# Substitutions in an antibody Fv against an HTH cro/C1-type domain

## The starting design

The starting design is an antibody Fv that sits across a mostly helical surface of its target, an HTH cro/C1-type domain-containing protein from Pseudomonadota. All structures here are computed, as are the effects on binding, and none has been tested by experiment.

Target sequence: MSSHQALVTPSQLGLILQATRKTHSLSQAALAKRIGLSQSRVSQLEQHAEELSVGQLLAWCAALDLQLAIGTRDGSADAQRFTEW

Starting design: VH: EVQLVQSGAEVKKPGASVKVSCKASGYTSNIYVMHWVRQAPGQGLEWIGGILYFISLPKYRQKFQGRVTMTADTSTSTVYMELSSLRSEDTAVYYCARVQFYKTSRGNALVIDVWGQGTLVTVSS VL: DVQVTQSPSSLSASVGDRVTITCRSSQSLLDDDGKNELSWYLHKPGKAPQLLIYEASNRASGVPDRFSGSGSGTDFTLTISSLQPEDFATYYCMQDRYMPYTFGQGTKVEIK

Predicted structure:
């Protein structure tokens, strides 16, 4: 079974990022230091993930050992391999 | 509205393994983190570990590291906890529990709010 | 590990009494957003635990007004303003700021 989850909403993304940070026992300040943001900006982005730039999202995922993937959405391909770009 | 239904009671010998299931029903799209907690007879509650359901990323309390495996099957809305090398002190009721978020004025609170009914695991020779 | 210690370990009270249970953490549970990562649970024999209070002071949905939580940092209190017969149970605080997550040892409340 795949460990990838389809993201549907920015709210879901924010919750995933917050929950994952917590499993690493990282404070918002500690994460912020790793990715070049302020603590208050990390707090805001966890609640409003639609405001993340692509660059911020990639840095955030890297800091939390997460991977972003892009795949087809034809409804039959949930187990297909994702293509690196 | 989410219910967590666990597999039935188990009797095991020392050295064996047990695998407890926890199936979510109802409104399952909001399952993000599942925890496992146990209570031995006459004892309080003890956190064993948790799994980020949506990415199958487990984290364990150190004393269980190497003996516990947590997995998730999102196609059946089920999480599993397997505990190996059982000892008599592992006799306990094992609970799964869901983390829910609550929106607050200070951001999201990630809170254990729904618990399974418990699974009694008895380890005896 | 963060130790969380409850007081008292048990108590007996009458219906209508005000009951206070305390929870002390070995480290501050106040996070960077000013949220206290401390919850209170009710547990009756043969039943699943039930969430009462989250983030120290927020009542969970469906929890009666007689339950309230207070405190910040290291010292927290659960108060039952007027004890009811159904409140016989063991109460636990739990911290989830630091892994491993830890529960207090429990407070057994007995109705006289």
């Amino acid at each position: 079974m795949s460990s990838h989850q389809a993201l549907v909403t920015p709210s879901q993304l924010g919750l995933i990022l917050q929950a994952t940070r917590k499993t690493h026992s990282l404070s918002q300040a500690a994460l912020a230091k790793r990715i070049g943001l302020s603590q208050s900006r990390v707090s805001q982005l966890e609640q409003h993930a639609e405001e993340l730039s692509v660059g911020q999202l990639l840095a955030w995922c890297a800091a939390l050992d997460l991977q972003l993937a892009i795949g087809t959405r034809d409804g039959s391909a949930d187990a297909q391999r994702f293509t690196e770009w | 509205e989410v219910q967590l239904v666990q597999s039935g009671a188990e009797v095991k010998k020392p050295g064996a393994s047990v695998k407890v299931s926890c199936k979510a029903s109802g409104y399952t799209s909001n399952i993000y983190v599942m925890h496992w907690v146990r209570q031995a007879p006459g004892q309080g509650l003890e956190w064993i570990g948790g799994i980020l359901y949506f990415i199958s990323l487990p984290k364990y309390r150190q004393k269980f590291q190497g003996r516990v495996t947590m997995t998730a099957d999102t196609s059946t809305s089920t999480v599993y906890m397997e505990l190996s090398s059982l000892r008599s002190e592992d006799t306990a009721v094992y609970y799964c529990a869901r983390v829910q978020f609550y929106k607050t004025s200070r951001g999201n609170a990630l809170v254990i709010d729904v618990w399974g009914q418990g699974t009694l695991v008895t380890v005896s020779s | 590990d963060v130790q969380v210690t409850q007081s008292p370990s048990s108590l007996s009270a009458s219906v209508g009494d005000r009951v206070t249970i305390t929870c002390r953490s070995s480290q501050s549970l106040l996070d960077d957003d000013g949220k206290n990562e401390l919850s209170w649970y009710l547990h009756k024999p043969g039943k699943a635990p039930q969430l009462l209070i989250y983030e120290a002071s927020n009542r969970a949905s469906g929890v009666p007004d007689r339950f309230s939580g207070s405190g910040s940092g290291t010292d927290f209190t659960l108060t039952i303003s007027s004890l009811q017969p159904e409140d016989f149970a063991t109460y636990y605080c739990m911290q989830d700021r630091y892994m491993p997550y830890t529960f207090g040892q429990g407070t057994k409340v007995e109705i006289k």

Residues are numbered sequentially along each chain, without an antibody numbering scheme.

VH supplies most of the packing. Its Tyr32, in CDR-H1, rests against target Gln12, Leu15 and Ile16. In CDR-H2, Leu52 meets target Thr20 and Thr23, and Phe54 reaches target Gln5. In CDR-H3, Phe101, Asn108 and Leu110 together cover target Leu15, Gln18 and Ala19.

VL makes more polar contacts. Its Asp32 and Asp33 form hydrogen bonds around target Gln28, while its Glu37 and Asp96 form salt bridges with target Lys22.

Each mutant is built from, and compared with, the incumbent, meaning the best design so far.

## VL Asp32Asn and Asp33Ser

Combining VL Asp32Asn and Asp33Ser makes predicted binding much weaker. In the incumbent's CDR-L1, Asp32 hydrogen-bonds to the backbone of target Gln28 and Ala29, and Asp33 bonds to target Gln28, Gln39 and Ser43. Both replacements are polar but uncharged. The mutant cannot be placed reliably on the target, so its contacts are unknown, and this pair alone cannot show which substitution is responsible.

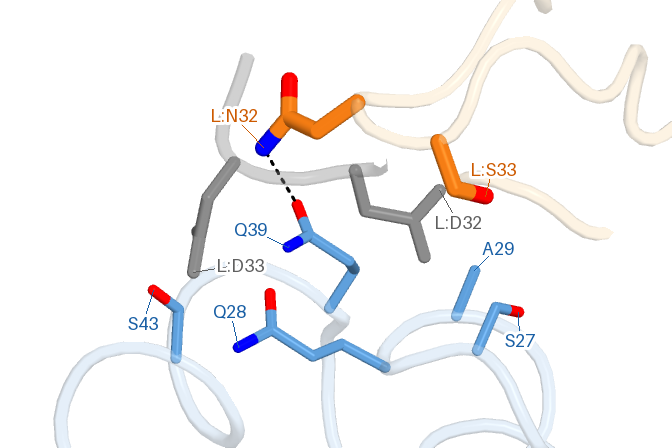
VL Asp32Asn and Asp33Ser near target Gln28, Ala29, Gln39 and Ser43, with old side chains in gray, new ones in orange and target residues in blue. These views use one predicted model apiece and draw its polar contacts as dashes; the text follows the consensus of the predictions, so the two can differ.

## VH Phe54Tyr

VH Phe54Tyr is predicted to be harmless but offers no gain, so phenylalanine stays. Either ring at this CDR-H2 position lies against Gln5 in a target loop. The added hydroxyl finds no new partner, which may be why it matters so little.

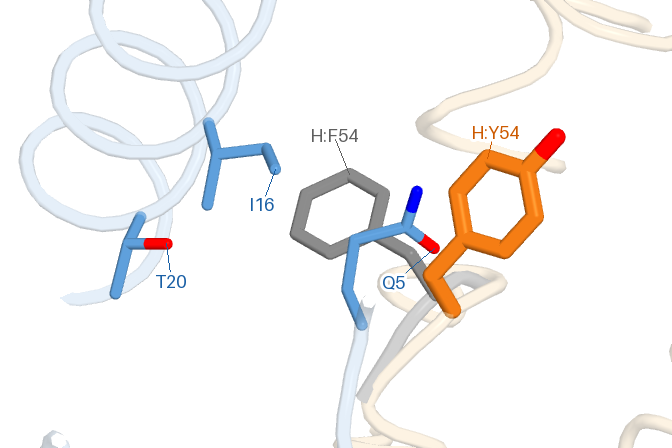
VH Phe54Tyr with target Gln5, Ile16 and Thr20.

## VL Asp32Asn

On its own, VL Asp32Asn is predicted to diminish binding sharply, and it is discarded. Aspartate's carboxylate is well suited to accepting hydrogen bonds from backbone NH groups, here those of target Gln28 and Ala29. Asparagine has nearly the same shape, but loses the charge and trades an accepting oxygen for a donor. No dependable bound structure emerges, so this explanation is an inference. The substitution would be enough to account for the earlier double mutant's result.

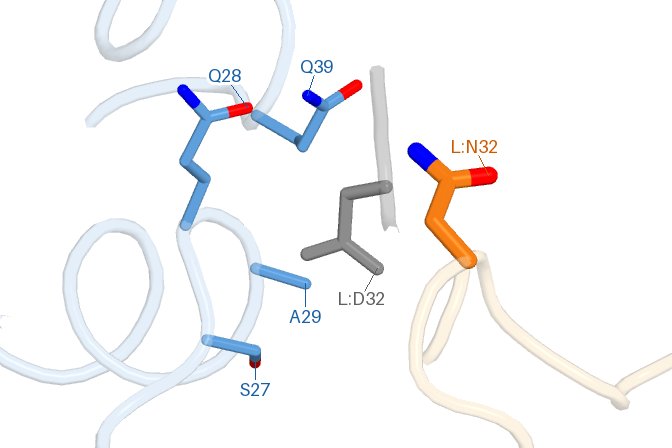
VL Asp32Asn beside target Ser27, Gln28, Ala29 and Gln39.

## VH Asn108Thr

Predicted affinity is about the same with VH Asn108Thr. In CDR-H3, asparagine touches target Leu15 and makes both side-chain and backbone hydrogen bonds with target Gln18. Threonine keeps only the backbone bond from that set, but adds a hydrogen bond to target Gln47. The exchange appears roughly even, and the incumbent stands.

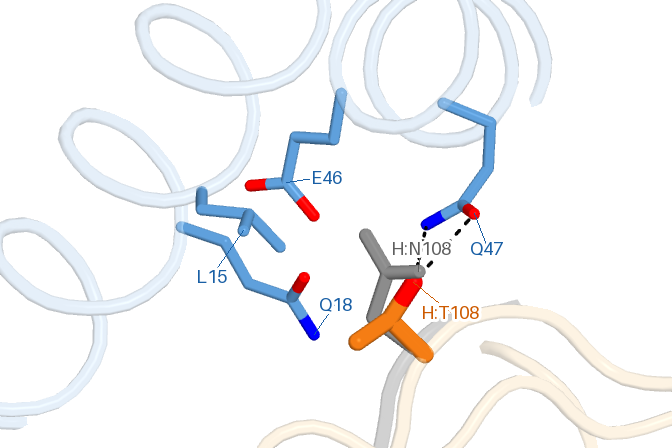
VH Asn108Thr among target Leu15, Gln18, Glu46 and Gln47.

## VL Asp32Pro and Tyr101Ile

Together, VL Asp32Pro and Tyr101Ile are predicted to be very harmful, and neither is kept. Proline's side chain cannot hydrogen-bond to the target backbone as aspartate does, and its ring may also constrain CDR-L1. Tyr101, in CDR-L3, only grazes target Lys22 in the incumbent. Losing aspartate is the likelier cause, but the mutant's placement is uncertain and the isoleucine's effect cannot be separated.

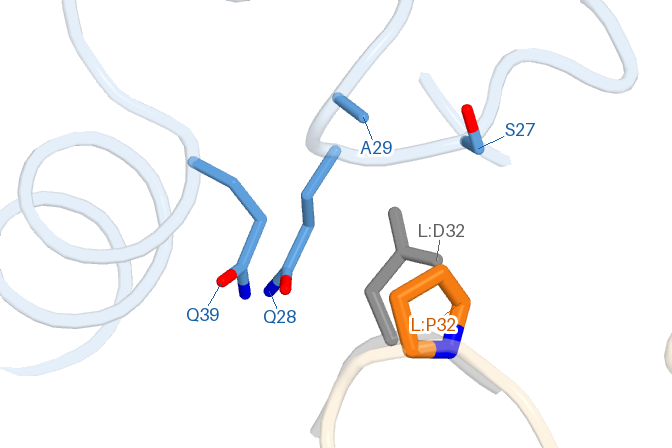
VL Asp32Pro, laid onto the earlier design's pose, with target Ser27, Gln28, Ala29 and Gln39.

## VL Asp33Asn

VL Asp33Asn is predicted to boost binding, and this mutant becomes the incumbent. Asparagine hydrogen-bonds to target Gln28, Gln39 and Ser43, just as aspartate does, so the partners alone do not explain the gain. All are neutral, however, and an amide may satisfy them without the cost of stripping water from a charge. The same chemical swap thus has opposite predicted effects at neighboring positions.

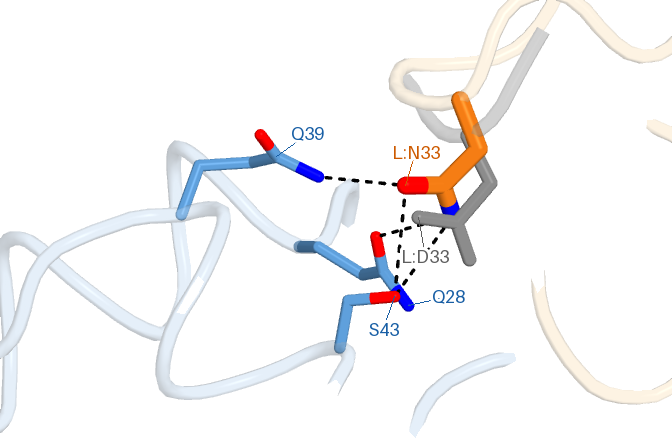
VL Asp33Asn with target Gln28, Gln39 and Ser43.

## VH Tyr53Leu

With VH Tyr53Leu, predicted affinity is higher, and leucine is carried forward. The CDR-H2 tyrosine has no consistent contact with the target, and leucine merely brushes target Gln5. Elsewhere, VH Phe54 gains packing against target Ile16, while VH Leu52 loses its contact with target Thr23 and VH Asn108 its contact with target Leu15. The benefit may be indirect, with the smaller side chain letting the loop settle differently.

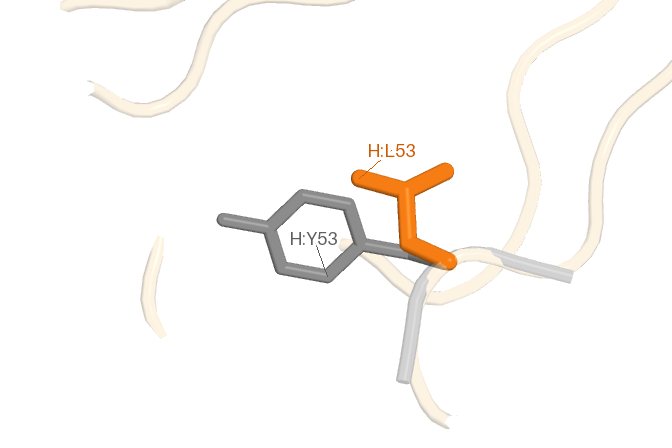
VH Tyr53Leu, with no target residue close enough to be drawn.

## VL Asp32Tyr

Predicted binding is far weaker after VL Asp32Tyr, so aspartate remains. Besides bonding to the target backbone, aspartate fits against target Gln28 and Gln39. A bulky, neutral ring probably reproduces neither that fit nor the carboxylate's bonding, although there is no trustworthy model of the mutant complex to confirm it.

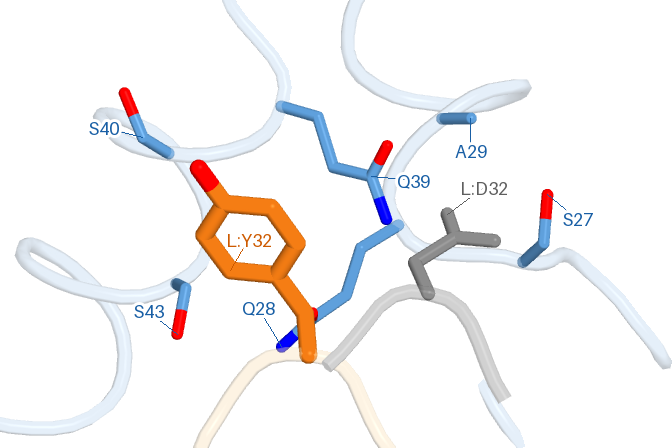
VL Asp32Tyr near target Gln28, Ala29, Gln39, Ser40 and Ser43.

## VH Leu52Ile and Pro58Thr

The CDR-H2 pair VH Leu52Ile and Pro58Thr is predicted to be helpful, and both enter the incumbent. Isoleucine rests on target Ala19 and Thr20, as leucine does by this stage, and neither residue at position 58 holds a lasting contact. Meanwhile VH Leu57 comes to lie against target Thr23, and VL Asp96 loses its packing against target Lys22. Isoleucine's branching might suit the helix surface, or removing proline might relax the loop. Neither substitution can be credited alone.

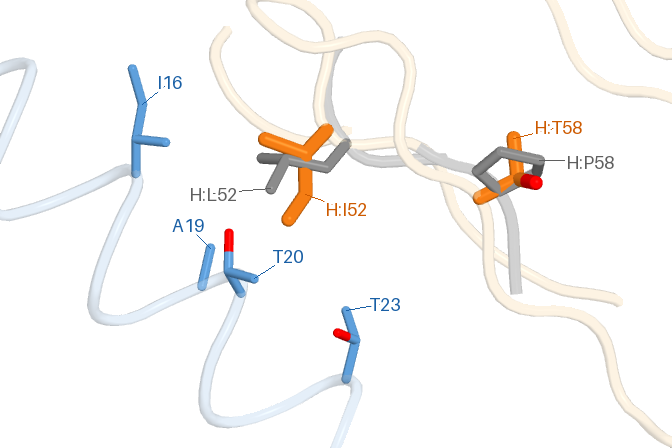
VH Leu52Ile and Pro58Thr with target Ile16, Ala19, Thr20 and Thr23.

## VH Gly107Ala

VH Gly107Ala leaves predicted binding essentially unchanged and is not adopted. The CDR-H3 glycine skims target Ser43 and Gln47, whereas alanine makes a backbone hydrogen bond to Gln47. New backbone bonds also link VH Arg106 to target Ser43 and VL Met99 to target Ser25, but VL Asp32 no longer packs against target Gln28. Extra hydrogen bonds need not bring a net gain, perhaps because they replace bonds to water.

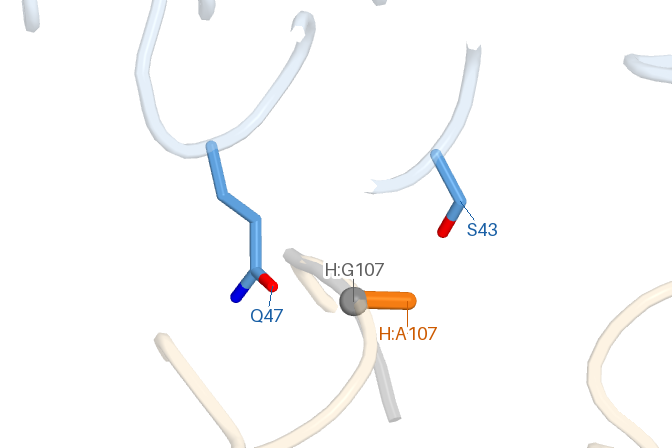
VH Gly107Ala beside target Ser43 and Gln47.

## VH Lys103Ile and Asn108Phe

Predicted affinity is much lower with VH Lys103Ile and Asn108Phe, and the pair is dropped. Lys103 has only glancing contact with target Ser11 and Gln47, which isoleucine does not maintain. Phenylalanine lies against target Leu15 and Gln47 but gives up asparagine's hydrogen bonds to target Gln18. The backbone bond between VH Thr104 and target Gln47 also disappears. The new packing seems a poor trade for these polar contacts, though either CDR-H3 substitution could contribute.

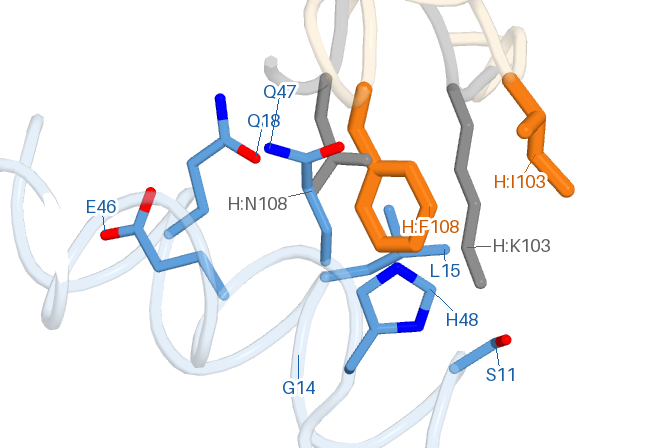
VH Lys103Ile and Asn108Phe near target Ser11, Leu15, Gln18 and Gln47.

## VH Ile55Leu and Leu110Ser

Pairing VH Ile55Leu with Leu110Ser is predicted to diminish binding greatly, so the incumbent holds. In CDR-H2, the new leucine keeps the contact with target Ile16 and also reaches target Leu66. In CDR-H3, the incumbent's Leu110 lies along target Gln18 and Lys22, which the short serine hardly reaches. Lost packing there is the more plausible cause, since even polar side chains offer carbon stems for leucine to cover, but neither substitution is tested separately.

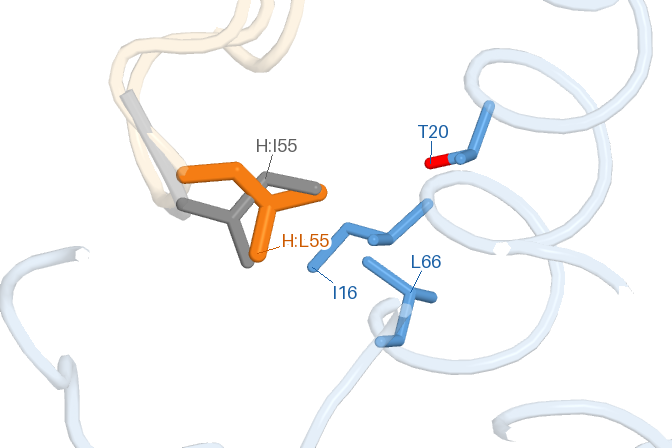
VH Ile55Leu with target Ile16, Thr20 and Leu66.

## VH Asn108His and VL Asp32Asn

The mutant carrying VH Asn108His and VL Asp32Asn has far weaker predicted binding and is set aside. It alters residues that bond to target Gln18 and to the backbone of target Gln28 and Ala29, and its own bound arrangement is unresolved. Because VL Asp32Asn alone already gives a large predicted loss, the result says little about histidine.

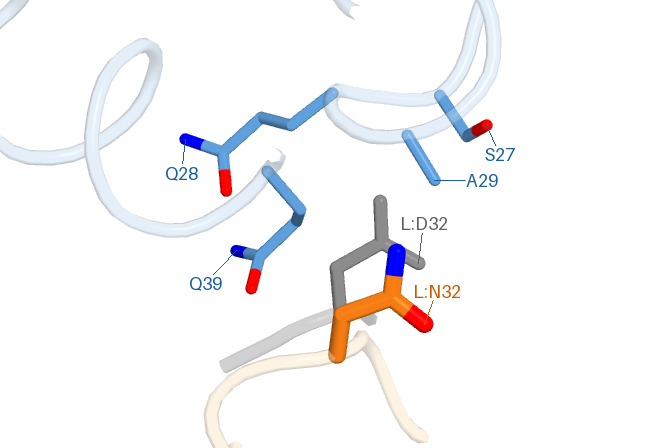
VL Asp32Asn, laid onto the earlier design's pose, beside target Ser27, Gln28, Ala29 and Gln39.

## VH Asn108Asp

VH Asn108Asp is predicted to be strongly harmful, and asparagine is retained. Despite its similar size, aspartate loses the hydrogen bonds to target Gln18 and makes only faint contact with that residue and target Gln47. VH Thr104 again loses its backbone bond to Gln47. Replacing a donor with a negative charge, near target Glu46, may displace the loop. Threonine, tolerated earlier, is uncharged and preserves the backbone bond to Gln18, which fits this reading.

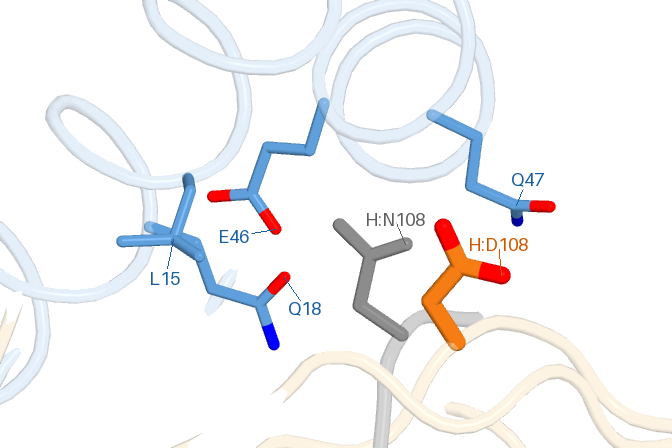
VH Asn108Asp among target Leu15, Gln18, Glu46 and Gln47.

## VH Phe54Ile

VH Phe54Ile makes little difference to predicted affinity, so the incumbent is unchanged. Phenylalanine now covers target Gln5, Leu7 and Ile16, and isoleucine keeps Gln5 and Ile16 while exchanging Leu7 for Gln12. Taken with the tyrosine mutant, this suggests that the site accepts various large, mostly nonpolar side chains, aromatic or otherwise.

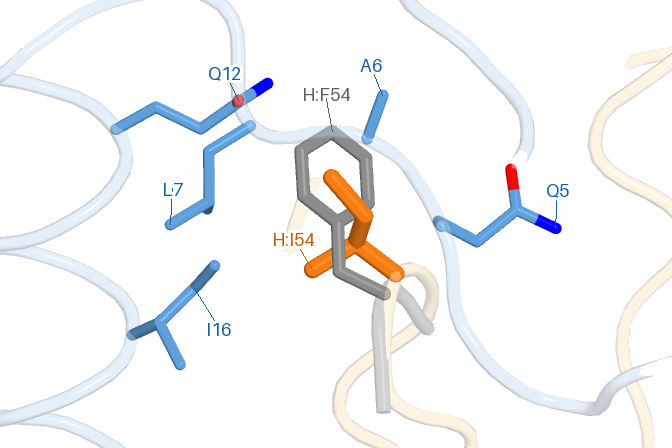
VH Phe54Ile with target Gln5, Leu7, Gln12 and Ile16.

## The final design

The best design overall carries VL Asp33Asn with VH Leu52Ile, Tyr53Leu and Pro58Thr. Its predicted binding is much stronger than the starting design's, and its interface is modeled with confidence.

Final design: VH: EVQLVQSGAEVKKPGASVKVSCKASGYTSNIYVMHWVRQAPGQGLEWIGGIILFISLTKYRQKFQGRVTMTADTSTSTVYMELSSLRSEDTAVYYCARVQFYKTSRGNALVIDVWGQGTLVTVSS VL: DVQVTQSPSSLSASVGDRVTITCRSSQSLLDDNGKNELSWYLHKPGKAPQLLIYEASNRASGVPDRFSGSGSGTDFTLTISSLQPEDFATYYCMQDRYMPYTFGQGTKVEIK

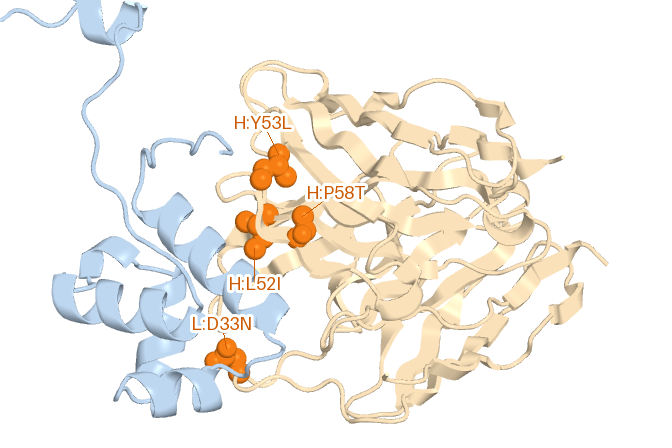
The whole final complex, with the target in pale blue, the binder in pale orange and side chains that differ from the start as orange spheres.

## What this target wants from a binder

In VL, the predictions favor aspartate at position 32, facing the backbone of target Gln28 and Ala29, and neutral asparagine at position 33, among target Gln28, Gln39 and Ser43. Target Lys22 pairs with the acidic VL Glu37, a position these mutants leave untested.

In CDR-H3, they favor a small, uncharged polar residue at position 108, asparagine or threonine, that preserves the backbone bond to target Gln18. Position 110 probably needs leucine-like bulk against target Gln18 and Lys22.

Along the target helix from Gln12 to Thr23, the models favor largely nonpolar packing, supplied by VH Tyr32, Ile52, Phe54, Ile55, Leu57 and Phe101. VH position 54 tolerates different shapes, and residues with little direct contact can matter too, as the preference for leucine over tyrosine at VH 53 shows.

The predictions argue against replacing VL Asp32, even with asparagine, and against a negative charge at VH 108. With less certainty, because the evidence comes from paired substitutions, they also disfavor a bulky ring at VH 108 and a small polar residue at VH 110.